Student: The target is a flavin reductase like domain-containing protein from Hypericibacter adhaerens.

Target sequence: MLRRTLRSLITGVTVVTTFDAEGKPRGFTANSFTSVSLEPPLVLVCIAHRAGSFPAFRAARHFAINILSESQAEISQRFASPLPDKFAGIEYRDETDKAPLIAGSLAWLDCHRHDAVEAGDHLILIGEVTRLGHQDARPLGYCGGDYLRFDSLRPASPAGARAPAASSFTPDARHGGRNP

Starting binder: SEEEKEKEAIEAAIIEYFGSNFPSYGFEEPSKEDYEEALKFFKKEYKKHGKDKEKFMKWVKKYSEKERQ

Backbone model:
Amino acid sequence: MLRRTLRSLITGVTVVTTFDAEGKPRGFTANSFTSVSLEPPLVLVCIAHRAGSFPAFRAARHFAINILSESQAEISQRFASPLPDKFAGIEYRDETDKAPLIAGSLAWLDCHRHDAVEAGDHLILIGEVTRLGHQDARPLGYCGGDYLRFDSLRPASPAGARAPAASSFTPDARHGGRNP
Amino acid sequence: SEEEKEKEAIEAAIIEYFGSNFPSYGFEEPSKEDYEEALKFFKKEYKKHGKDKEKFMKWVKKYSEKERQ
Repeated sequence: MLRRTLRSLITGVTVVTTFDAEGKPRGFTANSFTSVSLEPPLVLVCIAHRAGSFPAFRAARHFAINILSESQAEISQRFASPLPDKFAGIEYRDETDKAPLIAGSLAWLDCHRHDAVEAGDHLILIGEVTRLGHQDARPLGYCGGDYLRFDSLRPASPAGARAPAASSFTPDARHGGRNP
Repeated sequence: SEEEKEKEAIEAAIIEYFGSNFPSYGFEEPSKEDYEEALKFFKKEYKKHGKDKEKFMKWVKKYSEKERQ
């Protein structure tokens, strides 16, 4: 009942990564990512106690959150699986030697562990963002047990909620209509 | 080799099965025990499909979709 109800919530998809104590890359797919604070810059993600990578993440002082693009559904499936070598054939960067950054991701957040909170059958990993980046790509969505591709990323506007900046419409942005 | 083809097919099946059944709240990354059980199960099913990767993977996709229900 709880799982079925929670399937109604659309989320993005991330892959959370670290190097374990032996220097082996570890990672798992997560849709529990949440921003927490701007100052200091904090984010969180949850990992199950029973997860195969749990010991690595429980011990990790550094981890990265890789926000996936719409072209990366297969990477999401791979990191959601129990395969022992999920990084085989996966292109990643390790510029800081602290956590793998998966190539092609929409965005990435390099974190050091700020706190870790026990919460039922999960651990909440709270990270302070030390480095970040993004690229111009479309996000991978997840809802109802399905990966989503959007026909377009159109703003949804509750009645009276959207400011009309240049993003929604431009009533007469080019006054006079003259071009180069 | 025949062993490499089997390994690739079974790994693809494991990815398809768990990736299709990824829960939409909180995390339950599968355990090592889940891997061992899945490996045993899909090895058996691969043989039942004549060790034919294409036939096996068609079955896996259909099986995984039913499990999402």

Tutor: All structures and binding effects here are computed, and none has been tested experimentally.

Student: Weaker or stronger: the binder with D34G/Y35H?

Tutor: Much weaker, as predicted, with no reliable bound arrangement. Binder D34 normally forms a salt bridge with target R50, while Y35 rests against target P82, L83 and P84. Losing the charge or shrinking the ring could be responsible.

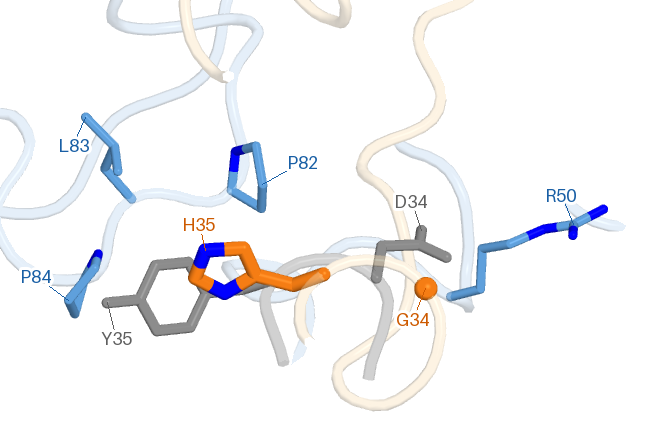
D34G/Y35H near target R50 and P82–P84, with old side chains gray, new ones orange and target residues blue. The close-ups each come from a single predicted structure, whose polar contacts are dashed; some don't hold up in repeat predictions, and the text doesn't count them.

Student: Suppose someone swaps in F22L. Is that an upgrade?

Tutor: More of a predicted wash. The loop phenylalanine contacts target T29, A30 and A80, whereas leucine only grazes A80, Y142 and Y147. A new hydrogen bond from binder F27's backbone to target N31 may compensate.

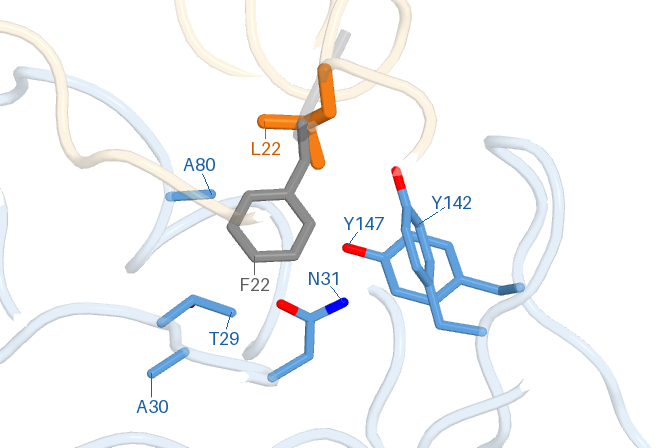
F22L near target T29, A30 and A80.

Student: Does I15N/G26Y/P30F favour or disfavour binding?

Tutor: It strongly disfavours modelled binding, leaving no convincing complex. I15, in the first helix, ordinarily lies against target Q77, R78 and L83, and G26 brushes N31 and H122. Loop residue P30 meets target S81 and P82 and hydrogen-bonds to G52, backbone to backbone. Added polarity or bulk could disrupt this fit.

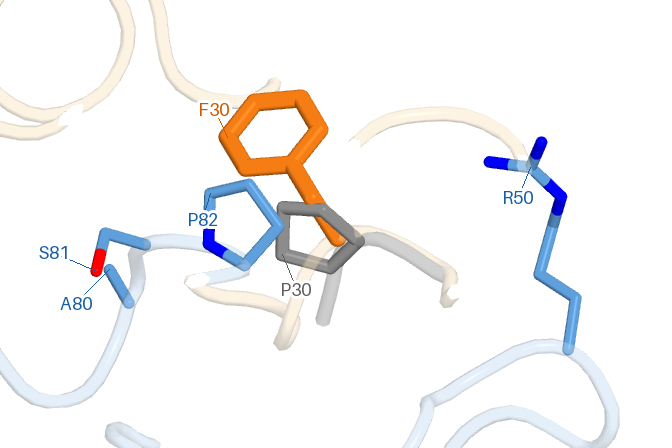
P30F near target R50 and A80–P82.

Student: Is binding enhanced by E29N?

Tutor: No, essentially unaltered in the prediction. Glutamate's hydrogen bonds to target S53 and salt bridge with K86 give way to asparagine's hydrogen bond to the A48 backbone. Another polar group apparently serves here.

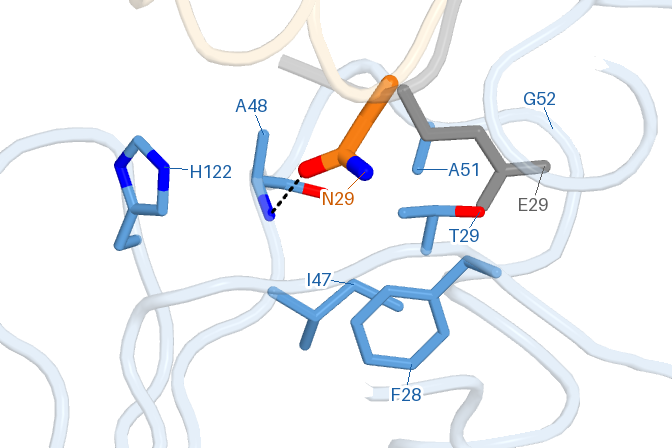
E29N near target F28, A48 and A51.

Student: What does E16L/S24G/K32N do to target engagement?

Tutor: Probably strengthens it, and this becomes the working design. The contacts hardly explain why: position 16 loses a faint touch on target Q77, 32 still skims G52, and 24 adds Y142 to its light contacts with R3, R7 and N31.

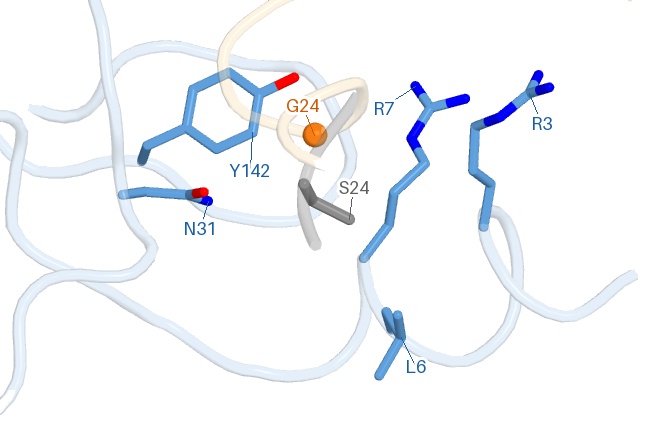
S24G near target R3, R7, N31 and Y142.

Student: Weaker or stronger with P23K/E29L/D34Y?

Tutor: Predicted to be far weaker, and the binder shifts. K23 reaches target R3, but leucine cannot keep E29's bonds to S53 and K86. Y34 hydrogen-bonds to target R50 in place of the salt bridge, and binder P30 loses G52 and P82. The new contacts apparently cannot replace the old anchors.

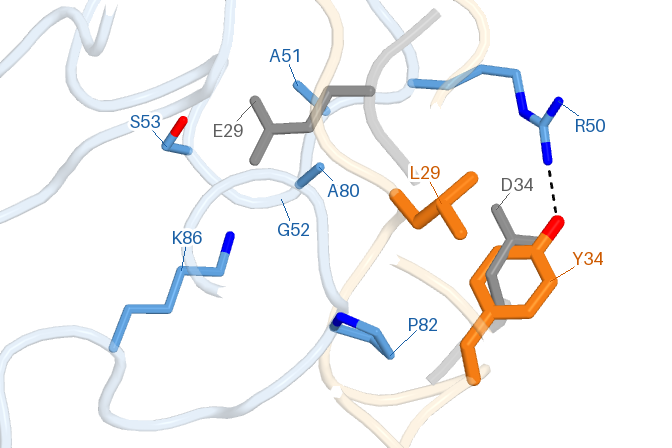
E29L/D34Y near target R50, S53, P82 and K86.

Student: Would Y25F be an upgrade?

Tutor: A wash, computationally. This loop ring goes from grazing target R3 to leaning on L6, so its hydroxyl seems dispensable.

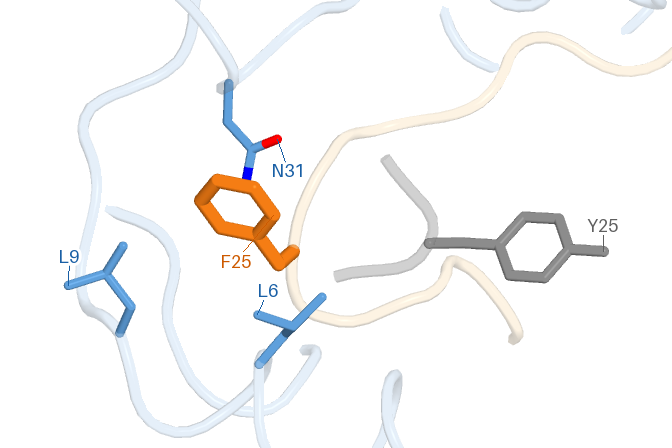
Y25F near target L6, L9 and N31, with the old binder overlaid on the new pose.

Student: How about E29D/P30V/R68M: favourable or unfavourable?

Tutor: Highly unfavourable in the model, which finds no dependable placement. Aspartate may be too short for target S53 and K86, and valine lacks the proline ring that meets P82. Near the binder's end, methionine replaces an arginine that hydrogen-bonds to target G145's backbone but sits near the like-charged R7. This step cannot separate those effects.

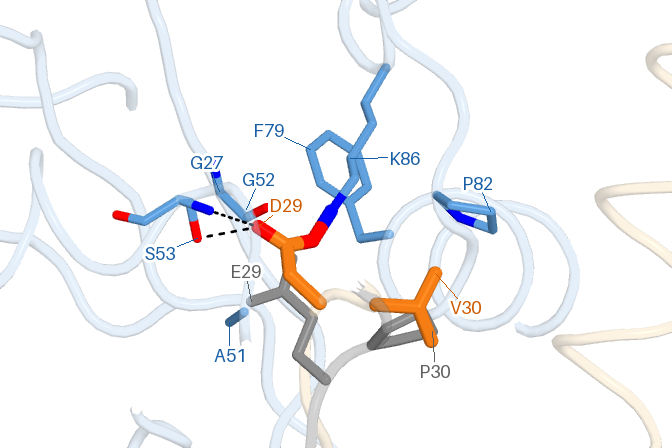
E29D/P30V near target G52, S53, P82 and K86.

Student: Does G24D enhance binding?

Tutor: No, predicted binding barely moves. Aspartate turns a glancing contact with target R7 into a salt bridge, but binder F18 loses target S81, perhaps offsetting it.

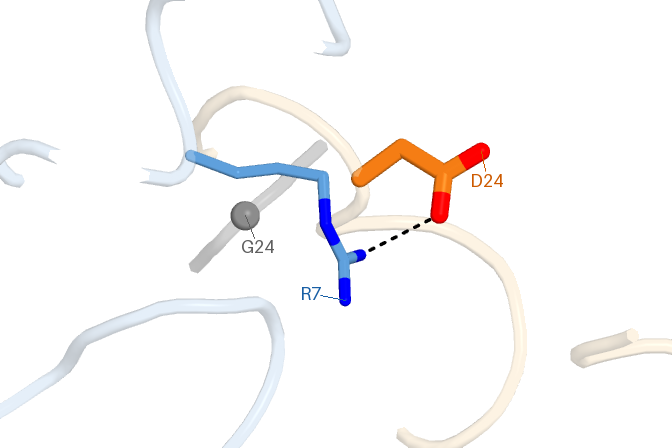
G24D near target R7, with the old binder overlaid on the new pose.

Student: What is the consequence of N21L/G24S?

Tutor: Probably no change in engagement. Neither residue at 21 holds a lasting contact, and serine settles against target R3. Restoring serine costs little here, so glycine alone may not explain the earlier gain.

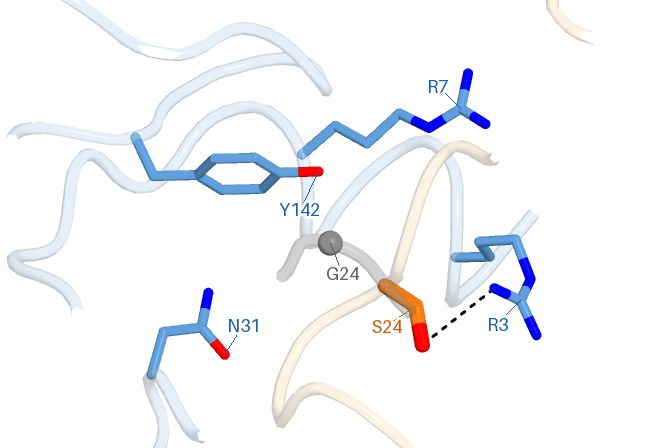
G24S near target R3, R7, N31 and Y142.

Student: Weaker or stronger with G19Q/Y25Q/P30L?

Tutor: Far weaker by prediction, with no trustworthy pose. Previously, G19 just brushes target Q77 and Y147, and Y25 brushes R3, while P30 holds G52 and P82. Every replacement of that proline accompanies a large loss, which casts suspicion on it, though it never changes alone.

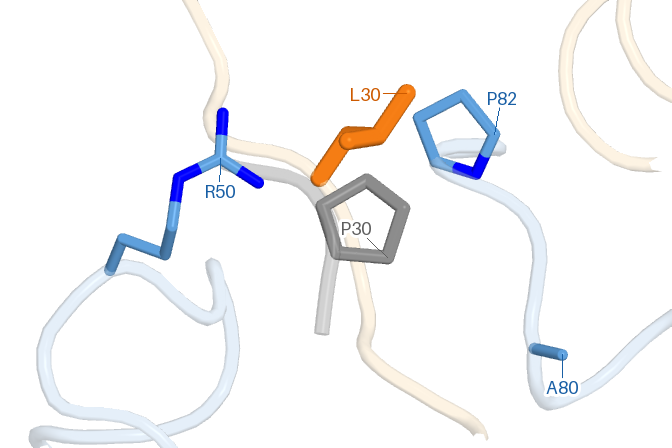
P30L near target R50, A80 and P82.

Student: Suppose we use N21H/R68Y. An upgrade?

Tutor: No, the predictions are about level. Position 21 still has no steady partner. Tyrosine gives up the hydrogen bond to target G145 but also removes the positive charge near R7, possibly an even trade.

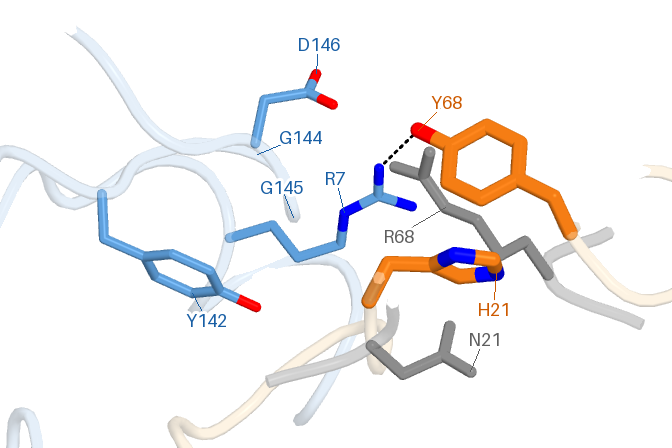
N21H/R68Y, with target R7, Y142 and G144–D146.

Student: Does F22Y favour or disfavour binding?

Tutor: Neither, in the model. Tyrosine loses phenylalanine's contacts with target T29 and A80 and finds no stable substitute, suggesting that this ring contributes little.

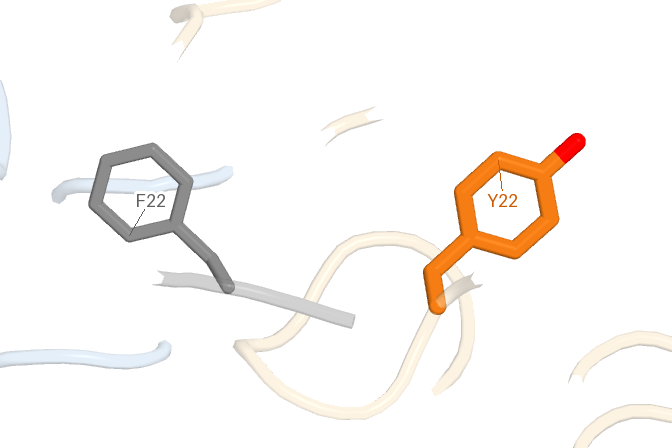
F22Y, with the old binder overlaid on the new pose and no target residue close enough to draw.

Student: Is binding enhanced by G19N?

Tutor: Yes, predicted binding improves, and the working design takes this substitution. Where glycine hardly reaches target Q77, asparagine lies against it and hydrogen-bonds to its backbone. That plausibly outweighs the contacts binder F18, S31 and R68 lose with target S81, R50 and G145, respectively.

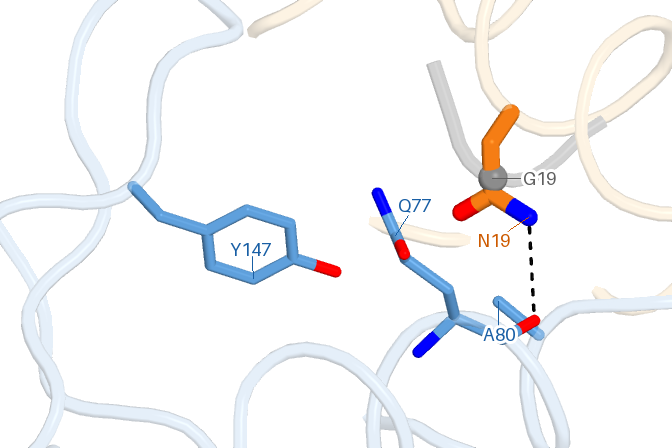
G19N near target Q77, A80 and Y147.

Student: What do you predict for S20T/F22P?

Tutor: Probably stronger engagement, so both join the working design. Position 20 stays without a steady contact, and 22 trades target A80 for a slight touch on R3. These contacts don't explain the gain, though proline might help shape the binder's loop.

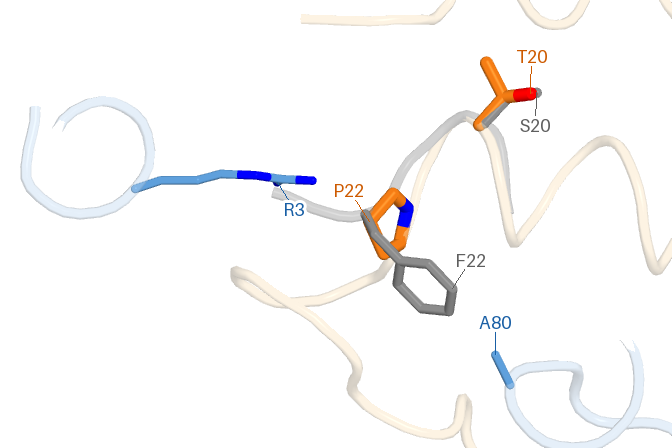
S20T/F22P, with target R3 and A80.

Student: Weaker or stronger with P22Q/G24Q/Y35N?

Tutor: Much weaker, the model suggests. Both positions 22 and 24 go from grazing target R3 to hydrogen bonding: Q22 with A80's backbone, and Q24 with R7 and G145. However, N35 keeps only P82 of tyrosine's P82–P84 patch, and binder F27 loses target A80. Lost nonpolar contact may outweigh the added bonds.

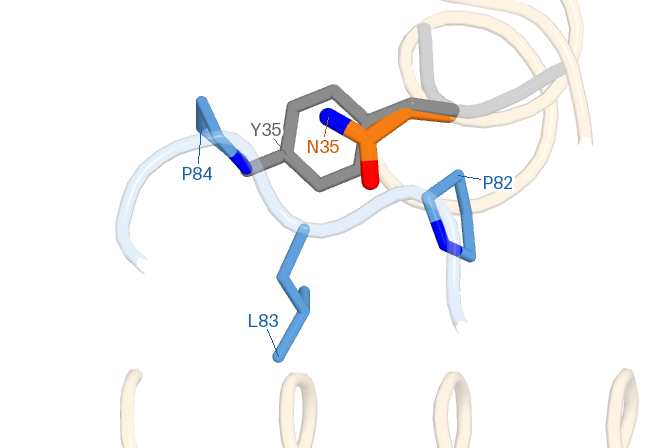
Y35N near target P82, L83 and P84.

Student: Which design comes out best?

Tutor: The one carrying E16L/G19N/S20T/F22P/S24G/K32N, with a confidently modelled interface and far better predicted binding than the start.

Its sequence: SEEEKEKEAIEAAIILYFNTNPPGYGFEEPSNEDYEEALKFFKKEYKKHGKDKEKFMKWVKKYSEKERQ

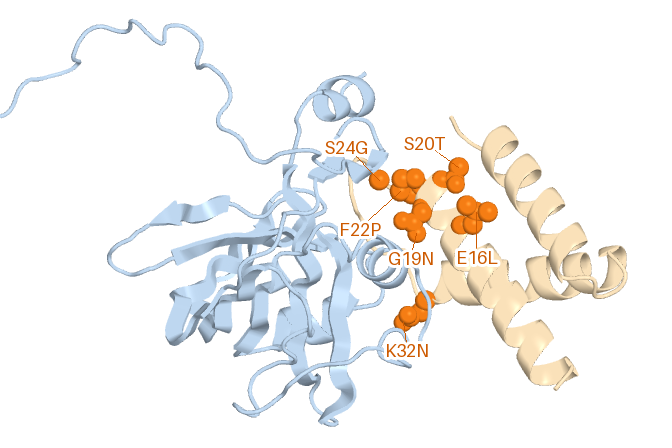
The final complex, with the target pale blue, the binder pale orange and side chains that differ from the start as orange spheres.

Student: What does this target want from a binder?

Tutor: The predictions favour nonpolar cover over the target's P82–P84 loop, supplied by binder I14, I15, F18, P30 and Y35. In the final model, binder F27's ring also nestles among target V13, T29, A30, N31, A80, Y142 and Y147, although no step tests it.

Around that, they favour well-placed polar groups: asparagine at binder position 19 for target Q77's backbone, glutamate at 29 for S53 and K86, and aspartate at 34 for R50. Asparagine also works at 29, and positions 21, 22, 24, 25 and 68 tolerate some variation.

The predictions argue against replacing binder P30, removing D34's charge, shrinking Y35 or making position 29 hydrophobic, though all that evidence comes from combined substitutions. An extra salt bridge or hydrogen bond is no guarantee of better predicted binding when existing contacts slip away.